Fitting a nanobody to a DUF6968 protein from Niastella

A surface that mixes exposed hydrocarbon, open backbone and charged side chains poses a problem for a binder, which must cover the greasy parts without leaving polar groups stripped of water and unpaired. The site considered here, on a DUF6968 domain-containing protein from Niastella, is such a surface, and the binder is a nanobody. All structures and binding effects described here are computed, and none was measured in an experiment.

The target sequence, which may be a single domain of the protein, is: MRTYIAERTLYLKNADEEVKEVNLGIGQPYYREEGNWACPIQLIGLFENLSDVPGEDSFQALMLAQNLARTLLNALVEKGWSVYCFEDKEVDVDTLFKVGI

The starting nanobody is: QVQLQESGGGLVQAGGSLRLSCAASGNISSIFAMGWYRQAPGKERELVASIISQGIAIYADSVKGRFTISRDNAKNTVYLQMNSLKPEDTAVYYCAAVQDVLEWINIYDPDTVPYWGQGTQVTVSS

Backbone model:
């Protein structure tokens, strides 16, 4: 089992008003014997066993993992889904991944 | 429309390796993910692996650690490297493409897949 350094629960409402609980997790970047880095990511409730995100260094791997999560969530929003941090507090996906306003 | 051209199937001894290729052509911009399914005689078609353009993949539990899916975005081609092959890996392997994230969320259900290749036979002898 991977150790995740950041986790949060999201609630996703699909176009049919069905709500999915999704656990977003970002793991600690690690060096691989192949000579590059990787960062674990999870979006449990949508996908099982996503492969770790590769990068040239730990910083890049971490940034790419966050960007993957943002990209997948935005793709769902484009299909009419909504993202909530709490039961009835809808959030903008890009704001969720930004630091500051 | 999307066309999928598979290659690389064949006969191999147990414990051996094989590499499948699948090139996509046509309306490439409509592809969200590409991957492989397999169907053994008398069984339902099942997911093997699927990959998006960012290089992130989903694997079936039965092949995890033995098979590796990869993608060459410039060639719109996906590859399936199959190592440590077992007789139970014997099947027709189908290249597949899905159009959006909704289809990819449901990737374990082959009924959601809009595009298929014609299939390539992989036979693993004991």
């Amino acid at each position: 089992m991977r150790t995740y350094i950041a986790e949060r629960t999201l609630y996703l409402k699909n176009a049919d008003e069905e709500v999915k609980e999704v656990n977003l997790g970002i793991g600690q970047p690690y060096y691989r014997e192949e000579g590059n880095w990787a960062c674990p990511i999870q979006l449990i409730g949508l996908f099982e066993n996503l492969s770790d995100v590769p990068g040239e260094d730990s910083f890049q791997a971490l940034m790419l993992a966050q960007n993957l999560a943002r990209t997948l969530l935005n793709a769902l929003v484009e299909k009419g889904w909504s993202v909530y941090c709490f039961e009835d507090k809808e959030v903008d996906v890009d704001t969720l991944f930004k630091v500051g306003i | 429309q999307v066309q999928l051209q598979e290659s690389g199937g064949g006969l191999v001894q147990a414990g051996g390796s094989l590499r499948l290729s699948c090139a996509a052509s046509g309306n490439i911009s409509s592809i969200f993910a590409m991957g492989w399914y397999r169907q053994a005689p008398g069984k339902e078609r099942e997911l093997v692996a699927s990959i998006i353009s960012q290089g992130i993949a989903i694997y079936a539990d039965s092949v995890k650690g033995r098979f590796t899916i990869s993608r060459d975005n410039a060639k719109n081609t996906v590859y399936l490297q199959m190592n440590s092959l077992k007789p139970e890996d014997t099947a027709v392997y189908y290249c597949a493409a899905v159009q959006d994230v909704l289809e990819w969320i449901n990737i374990y259900d082959p009924d959601t897949v809009p595009y298929w290749g014609q299939g390539t036979q992989v036979t693993v002898s004991s």

Residues are numbered sequentially along each chain, without an antibody numbering scheme. The site includes a target loop from Leu46 to Asp52, a strand just after it, and a helical surface bearing Leu68, Leu72, Ala75, Leu76 and Lys79. The nanobody's CDR2 lies along the target loop, pairing its Ala57 backbone with that of target Ser51. Its CDR3 spans the loop and the helix, with Asp100 forming a salt bridge to target Lys79. Each mutant is compared with the parent sequence, meaning the best design up to that point, and all substitutions are in the nanobody.

The first mutant is I56L/I105V. Ile56 in CDR2 rests against target Leu50, Val53 and Leu68, and Ile105 in CDR3 against target Leu46, Phe47 and Leu76. This variant is predicted to bind more tightly and becomes the parent sequence. Leu56 keeps only the Leu50 contact, Val105 gives up Leu76, and nanobody Trp104 leaves Leu50. However, nanobody Gln54 now reaches target Leu68, and nanobody Tyr59 gains a backbone hydrogen bond with target Asn49. The reshaped side chains may let CDR2 settle better along the loop, though neither can be credited alone.

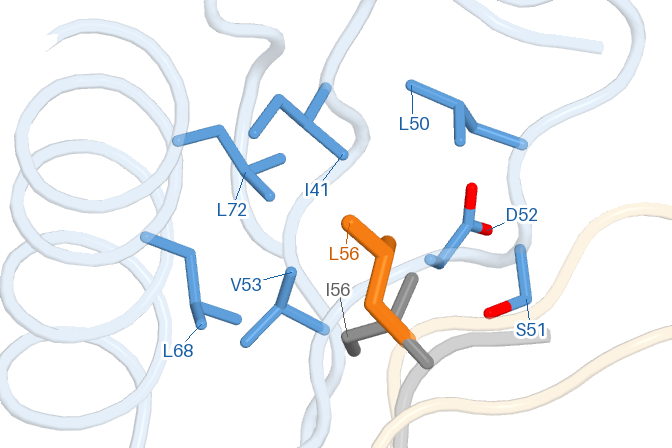
The I56L substitution near target Leu50, Val53 and Leu68, with the old side chain in gray, the new one in orange and target residues in blue. Throughout, dashed lines are the polar contacts of just the one model drawn; a bond that most other predictions lack is treated as absent in the text.

In F32I/V101Y, CDR1 residue Phe32 starts out just grazing target Leu72, while CDR3 residue Val101 sits against target Ala75 and Leu76. The pair is a heavy loser for predicted binding. Ile32 has no stable contact, and Tyr101 lies on target Thr71 and Leu72. Nanobody Asp100, Leu102 and Val105 each lose a packing partner, despite some new packing on target Leu68 and Leu76. The large tyrosine may displace CDR3, but the loss of the Phe32 ring could also contribute.

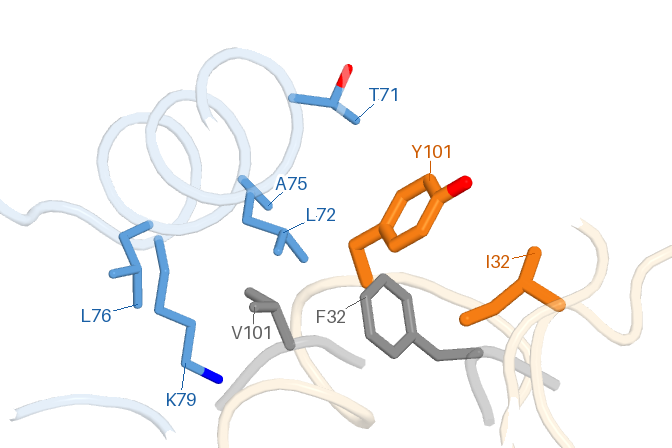
V101Y and F32I with target Thr71, Leu72, Ala75, Leu76 and Lys79.

F32Y adds a hydroxyl to that same ring at the edge of target Leu72. Once it is introduced, the modelled interaction is essentially unaltered, and the parent sequence stands. Tyr32 makes the same glancing contact, and new packing by nanobody Val105 and Tyr108 brings no clear benefit. This peripheral position appears to have room for a hydroxyl.

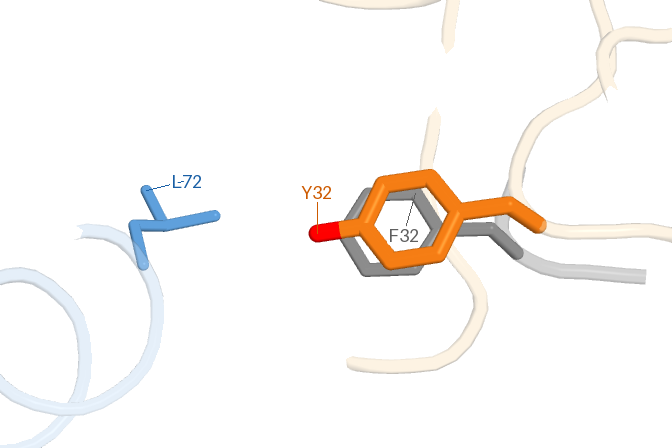
F32Y beside target Leu72.

G55Y/Y59F alters two CDR2 residues. Gly55 lightly touches target Ser51, and Tyr59 hydrogen-bonds to target Asn49 through its backbone. This variant is predicted to bind far less tightly. Phe59 keeps those bonds, while Tyr55 brushes target Ser51 through Pro54 and Leu68 without settling firmly anywhere. Nanobody Gln54 and Val105 lose their packing against target Leu68 and Leu46, respectively. Glycine allows backbone angles that other residues resist, so its replacement is a plausible cause, although it is not tested alone.

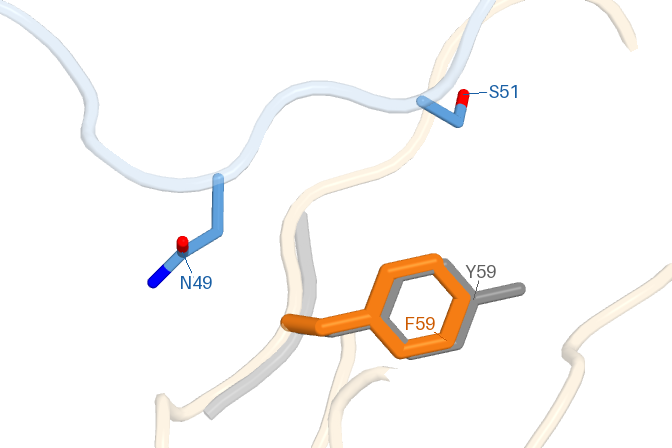
Y59F with target Asn49 and Ser51.

The mutant I52D/Y108R places charges at two lightly engaged positions. Ile52 in CDR2 skims target Leu68 and Leu72, and Tyr108 in CDR3 skims target Glu48. It counts as a severe loser for predicted binding. No reliable bound arrangement emerges, so there are no new contacts to inspect. An aspartate beside two leucines would lose water without gaining a partner, which may outweigh any attraction between Arg108 and target Glu48.

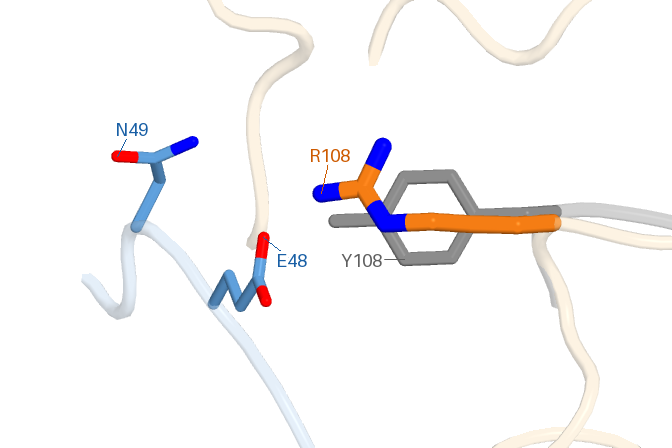
Y108R with target Glu48 and Asn49.

W104D replaces a CDR3 tryptophan that lies against target Phe47 and Leu72. With this substitution, the computed interaction weakens drastically. Again the complex cannot be modelled with confidence. Because the change is single, the loss belongs to position 104. The likely reason is that a broad ring covering hydrophobic side chains gives way to a small charge that is costly to bury.

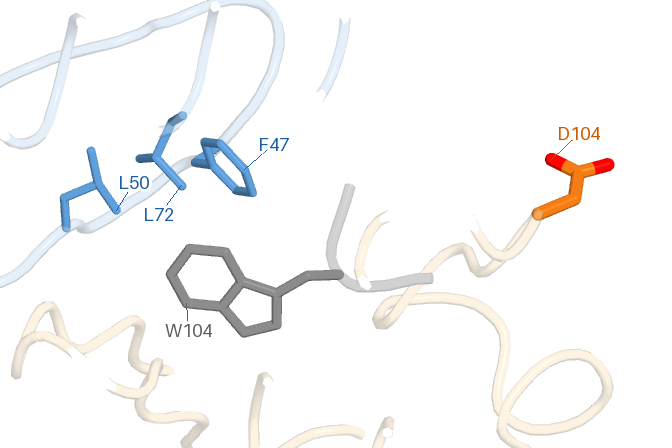
W104D, laid onto the parent's pose, with target Phe47, Leu50 and Leu72.

Y108F removes the hydroxyl from the tyrosine at the fringe of target Glu48. The variant is expected to bind more tightly and becomes the parent sequence. Phe108 touches target Glu48 and Asn49 only faintly, so the contacts do not explain the gain.

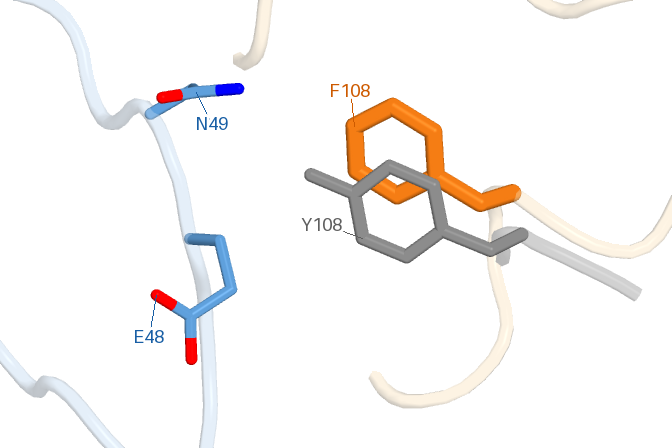
Y108F near target Glu48 and Asn49.

I28V/F108P shortens a CDR1 residue with no stable target contact and replaces the ring that grazes target Glu48 and Asn49. This combination is a loser for predicted binding. Neither new residue holds a contact with the target. Proline restricts the backbone and might distort CDR3, but an indirect effect of Val28 cannot be excluded.

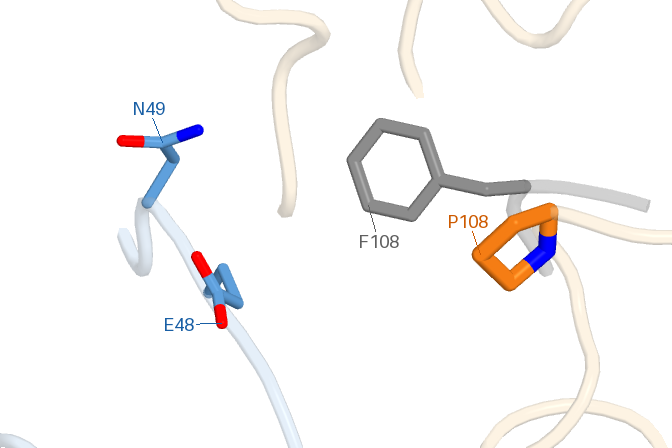
F108P near target Glu48 and Asn49.

In I58L/N106D, the CDR2 residue Ile58 initially lies against target Phe47 and Leu50, and the CDR3 residue Asn106 has no regular partner. Once the pair is introduced, the modelled interaction strengthens, and both substitutions enter the parent sequence. The nanobody shifts on the target. Leu58 adds target Asn49 to its contacts, and Asp106 forms a salt bridge with target Lys79, which Asp100 releases. Nanobody Ile52 and Leu56 settle against target Leu68 and framework Lys64 meets target Asn49, while nanobody Val101 leaves target Leu76. Since one salt bridge replaces another, the gain may come from the improved seating as a whole.

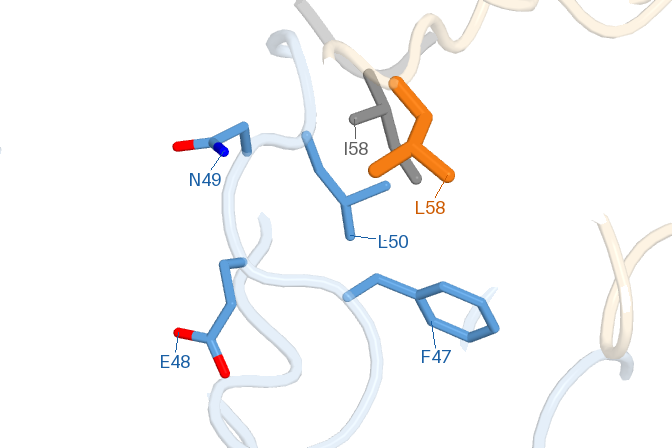
I58L with target Phe47, Glu48, Asn49 and Leu50.

G55N/L58Y changes the glycine that brushes target Ser51 and Pro54, together with the leucine lying on target Phe47, Asn49 and Leu50. The variant is predicted to bind much less tightly. Its position on the target is too uncertain to assign contacts. A second mutant lacking Gly55 has now fared badly, which suggests that CDR2 needs this glycine, though the bulkier Tyr58 may share the blame.

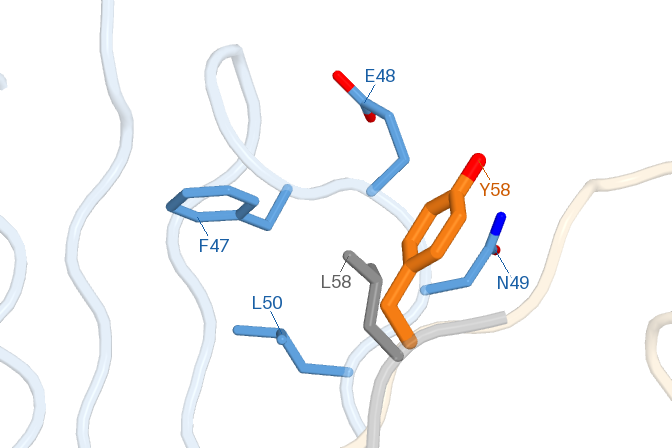
L58Y, laid onto the parent's pose, with target Phe47, Glu48, Asn49 and Leu50.

A57N/Y59Q concerns the CDR2 residues whose backbones pair with target Ser51 and Asn49, respectively. The mutant loses ground in predicted binding. Asn57 preserves the bonds to Ser51. Gln59 still bonds to Asn49 but no longer backbone to backbone, and nanobody Leu56 loses its contact with target Leu50. Side chains can apparently influence backbone pairing, perhaps by setting how the strand lies.

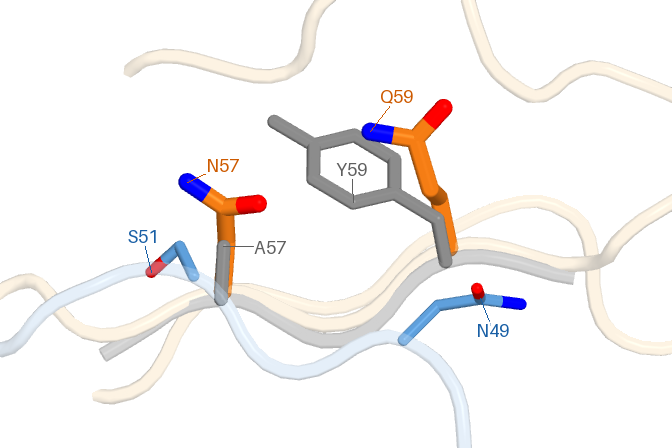
A57N and Y59Q with target Asn49 and Ser51.

L56S/D106G removes a leucine that contacts target Leu50, Ser51 and Leu68, and the aspartate paired with target Lys79. With both changes in place, the computed interaction weakens. Ser56 hydrogen-bonds to the backbone of target Ser51, and Gly106 has no lasting contact. Nanobody Phe108 gains packing against target Phe47, while Leu102 loses its packing against target Lys79. The new contacts probably cannot repay the combined loss of hydrophobic burial and a salt bridge.

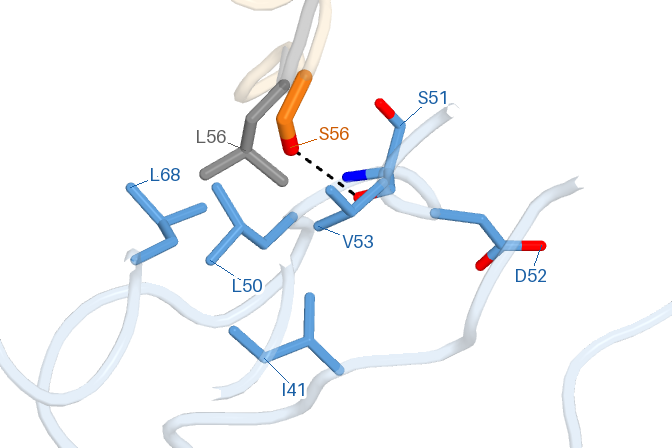
L56S with target Leu50, Ser51, Val53 and Leu68.

F108Q exchanges the ring, which in the parent's current pose grazes target Leu46 and Phe47, for a flexible amide. This variant is predicted to bind about as tightly as the parent sequence, which is retained. Gln108 makes no stable contact, and nanobody Asp106 lies closer against target Lys79. An aromatic ring therefore seems dispensable here.

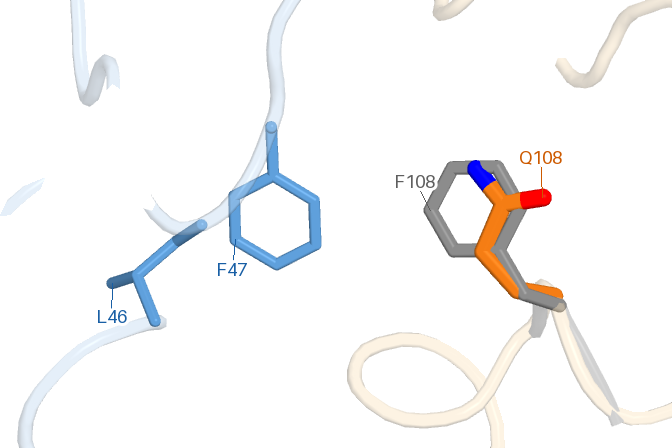
F108Q near target Leu46 and Phe47.

F108I replaces the same lightly engaged ring with a branched aliphatic side chain. It is a loser for predicted binding. Ile108 holds no target contact, and some earlier features return, with nanobody Asp100 bridging to target Lys79 and Val101 meeting target Leu76. Nanobody Ile52 and Leu56 lose target Leu68, and Leu58 loses target Asn49. Since glutamine is tolerated, loss of the ring is an insufficient explanation. Isoleucine, like proline, constrains the backbone and may alter how CDR3 sits.

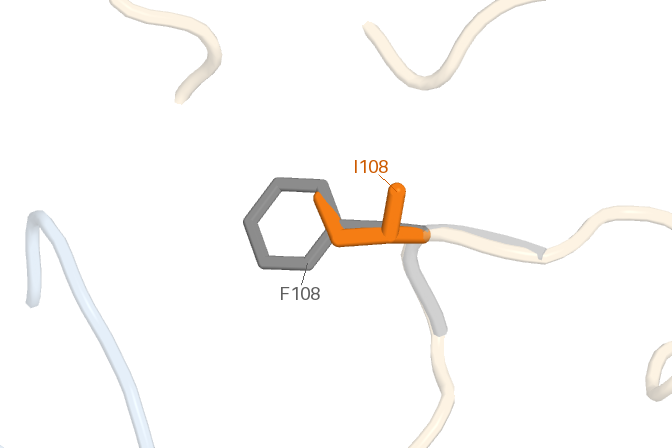
F108I, with the old binder laid onto the new pose and no target residue close enough to be drawn.

Q54E/L58Y charges a CDR2 glutamine that skims target Val53, Pro54, Leu64 and Leu68, and again enlarges the leucine on target Phe47, Asn49 and Leu50. Once these are introduced, the modelled interaction weakens. Glu54 lies against target Leu68, a poor setting for a charge, and Tyr58 loses target Phe47, which nanobody Phe108 now contacts. Either substitution could be responsible. Tyr58 can evidently occupy a bound complex, which hints that G55N contributed to the larger loss in G55N/L58Y.

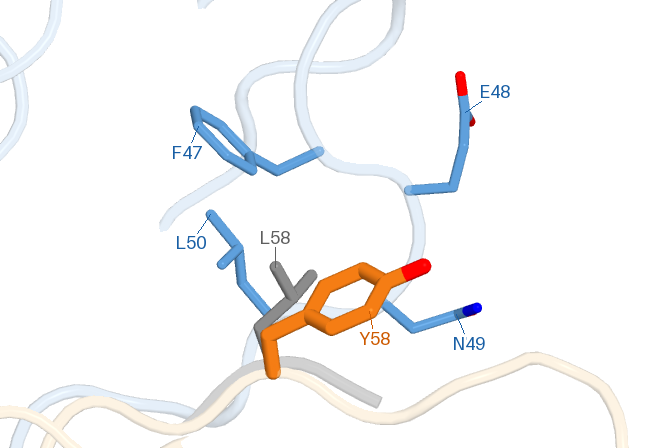
L58Y with target Phe47, Glu48, Asn49 and Leu50.

L102A trims a CDR3 leucine that rests on target Ala75, Glu78 and Lys79 and bonds to Lys79 through its backbone. The variant is expected to bind about as tightly, so the parent sequence is kept. Ala102 retains the hydrogen bond, and nanobody Val105 and Asp106 gain packing against target Lys79. These neighbors may compensate for the missing side chain.

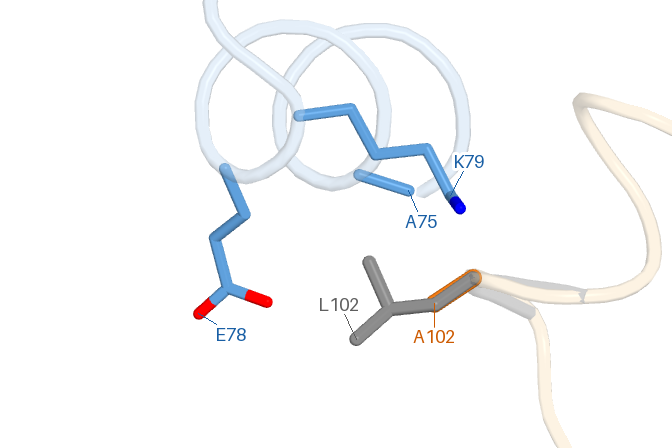
L102A with target Ala75, Glu78 and Lys79.

The best design overall carries I56L/I58L/I105V/N106D/Y108F. It is predicted to bind far better than the starting nanobody, and its interface is modelled with confidence.

Its sequence is: QVQLQESGGGLVQAGGSLRLSCAASGNISSIFAMGWYRQAPGKERELVASIISQGLALYADSVKGRFTISRDNAKNTVYLQMNSLKPEDTAVYYCAAVQDVLEWVDIFDPDTVPYWGQGTQVTVSS

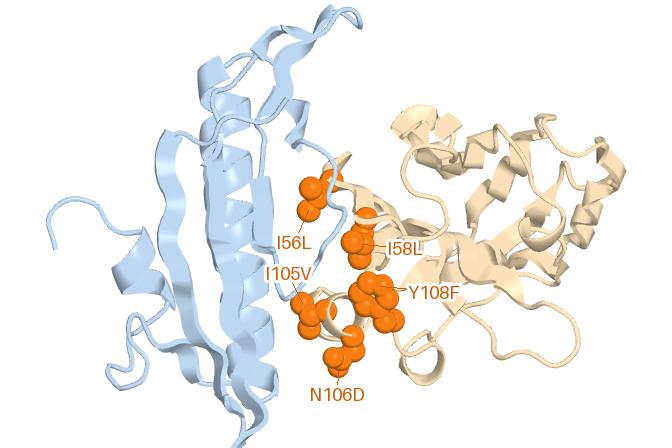
The whole final complex, with the target in pale blue, the nanobody in pale orange and side chains that differ from the start as orange spheres.

The predictions favor a binder that pairs with the target loop and covers the hydrophobic surface beside it. In CDR2, Ala57 and Tyr59 supply backbone bonds to target Ser51 and Asn49, and framework Asp61 and Lys64 also meet Asn49. Aliphatic side chains at nanobody positions 52, 56 and 58 cover target Leu68, Leu50 and Phe47. In CDR3, the large ring of Trp104 spans target Phe47 and Leu72, compact valines at 101 and 105 fit the helix, and Asp106 pairs with target Lys79. Position 102 accepts leucine or alanine, position 32 phenylalanine or tyrosine, and position 108 phenylalanine or glutamine.

The predictions most clearly disfavor aspartate at nanobody position 104 and, less severely, isoleucine at 108. Evidence from paired substitutions also argues against replacing Gly55, placing charges at 52 or 54, introducing tyrosine at 58 or 101, and putting proline at 108.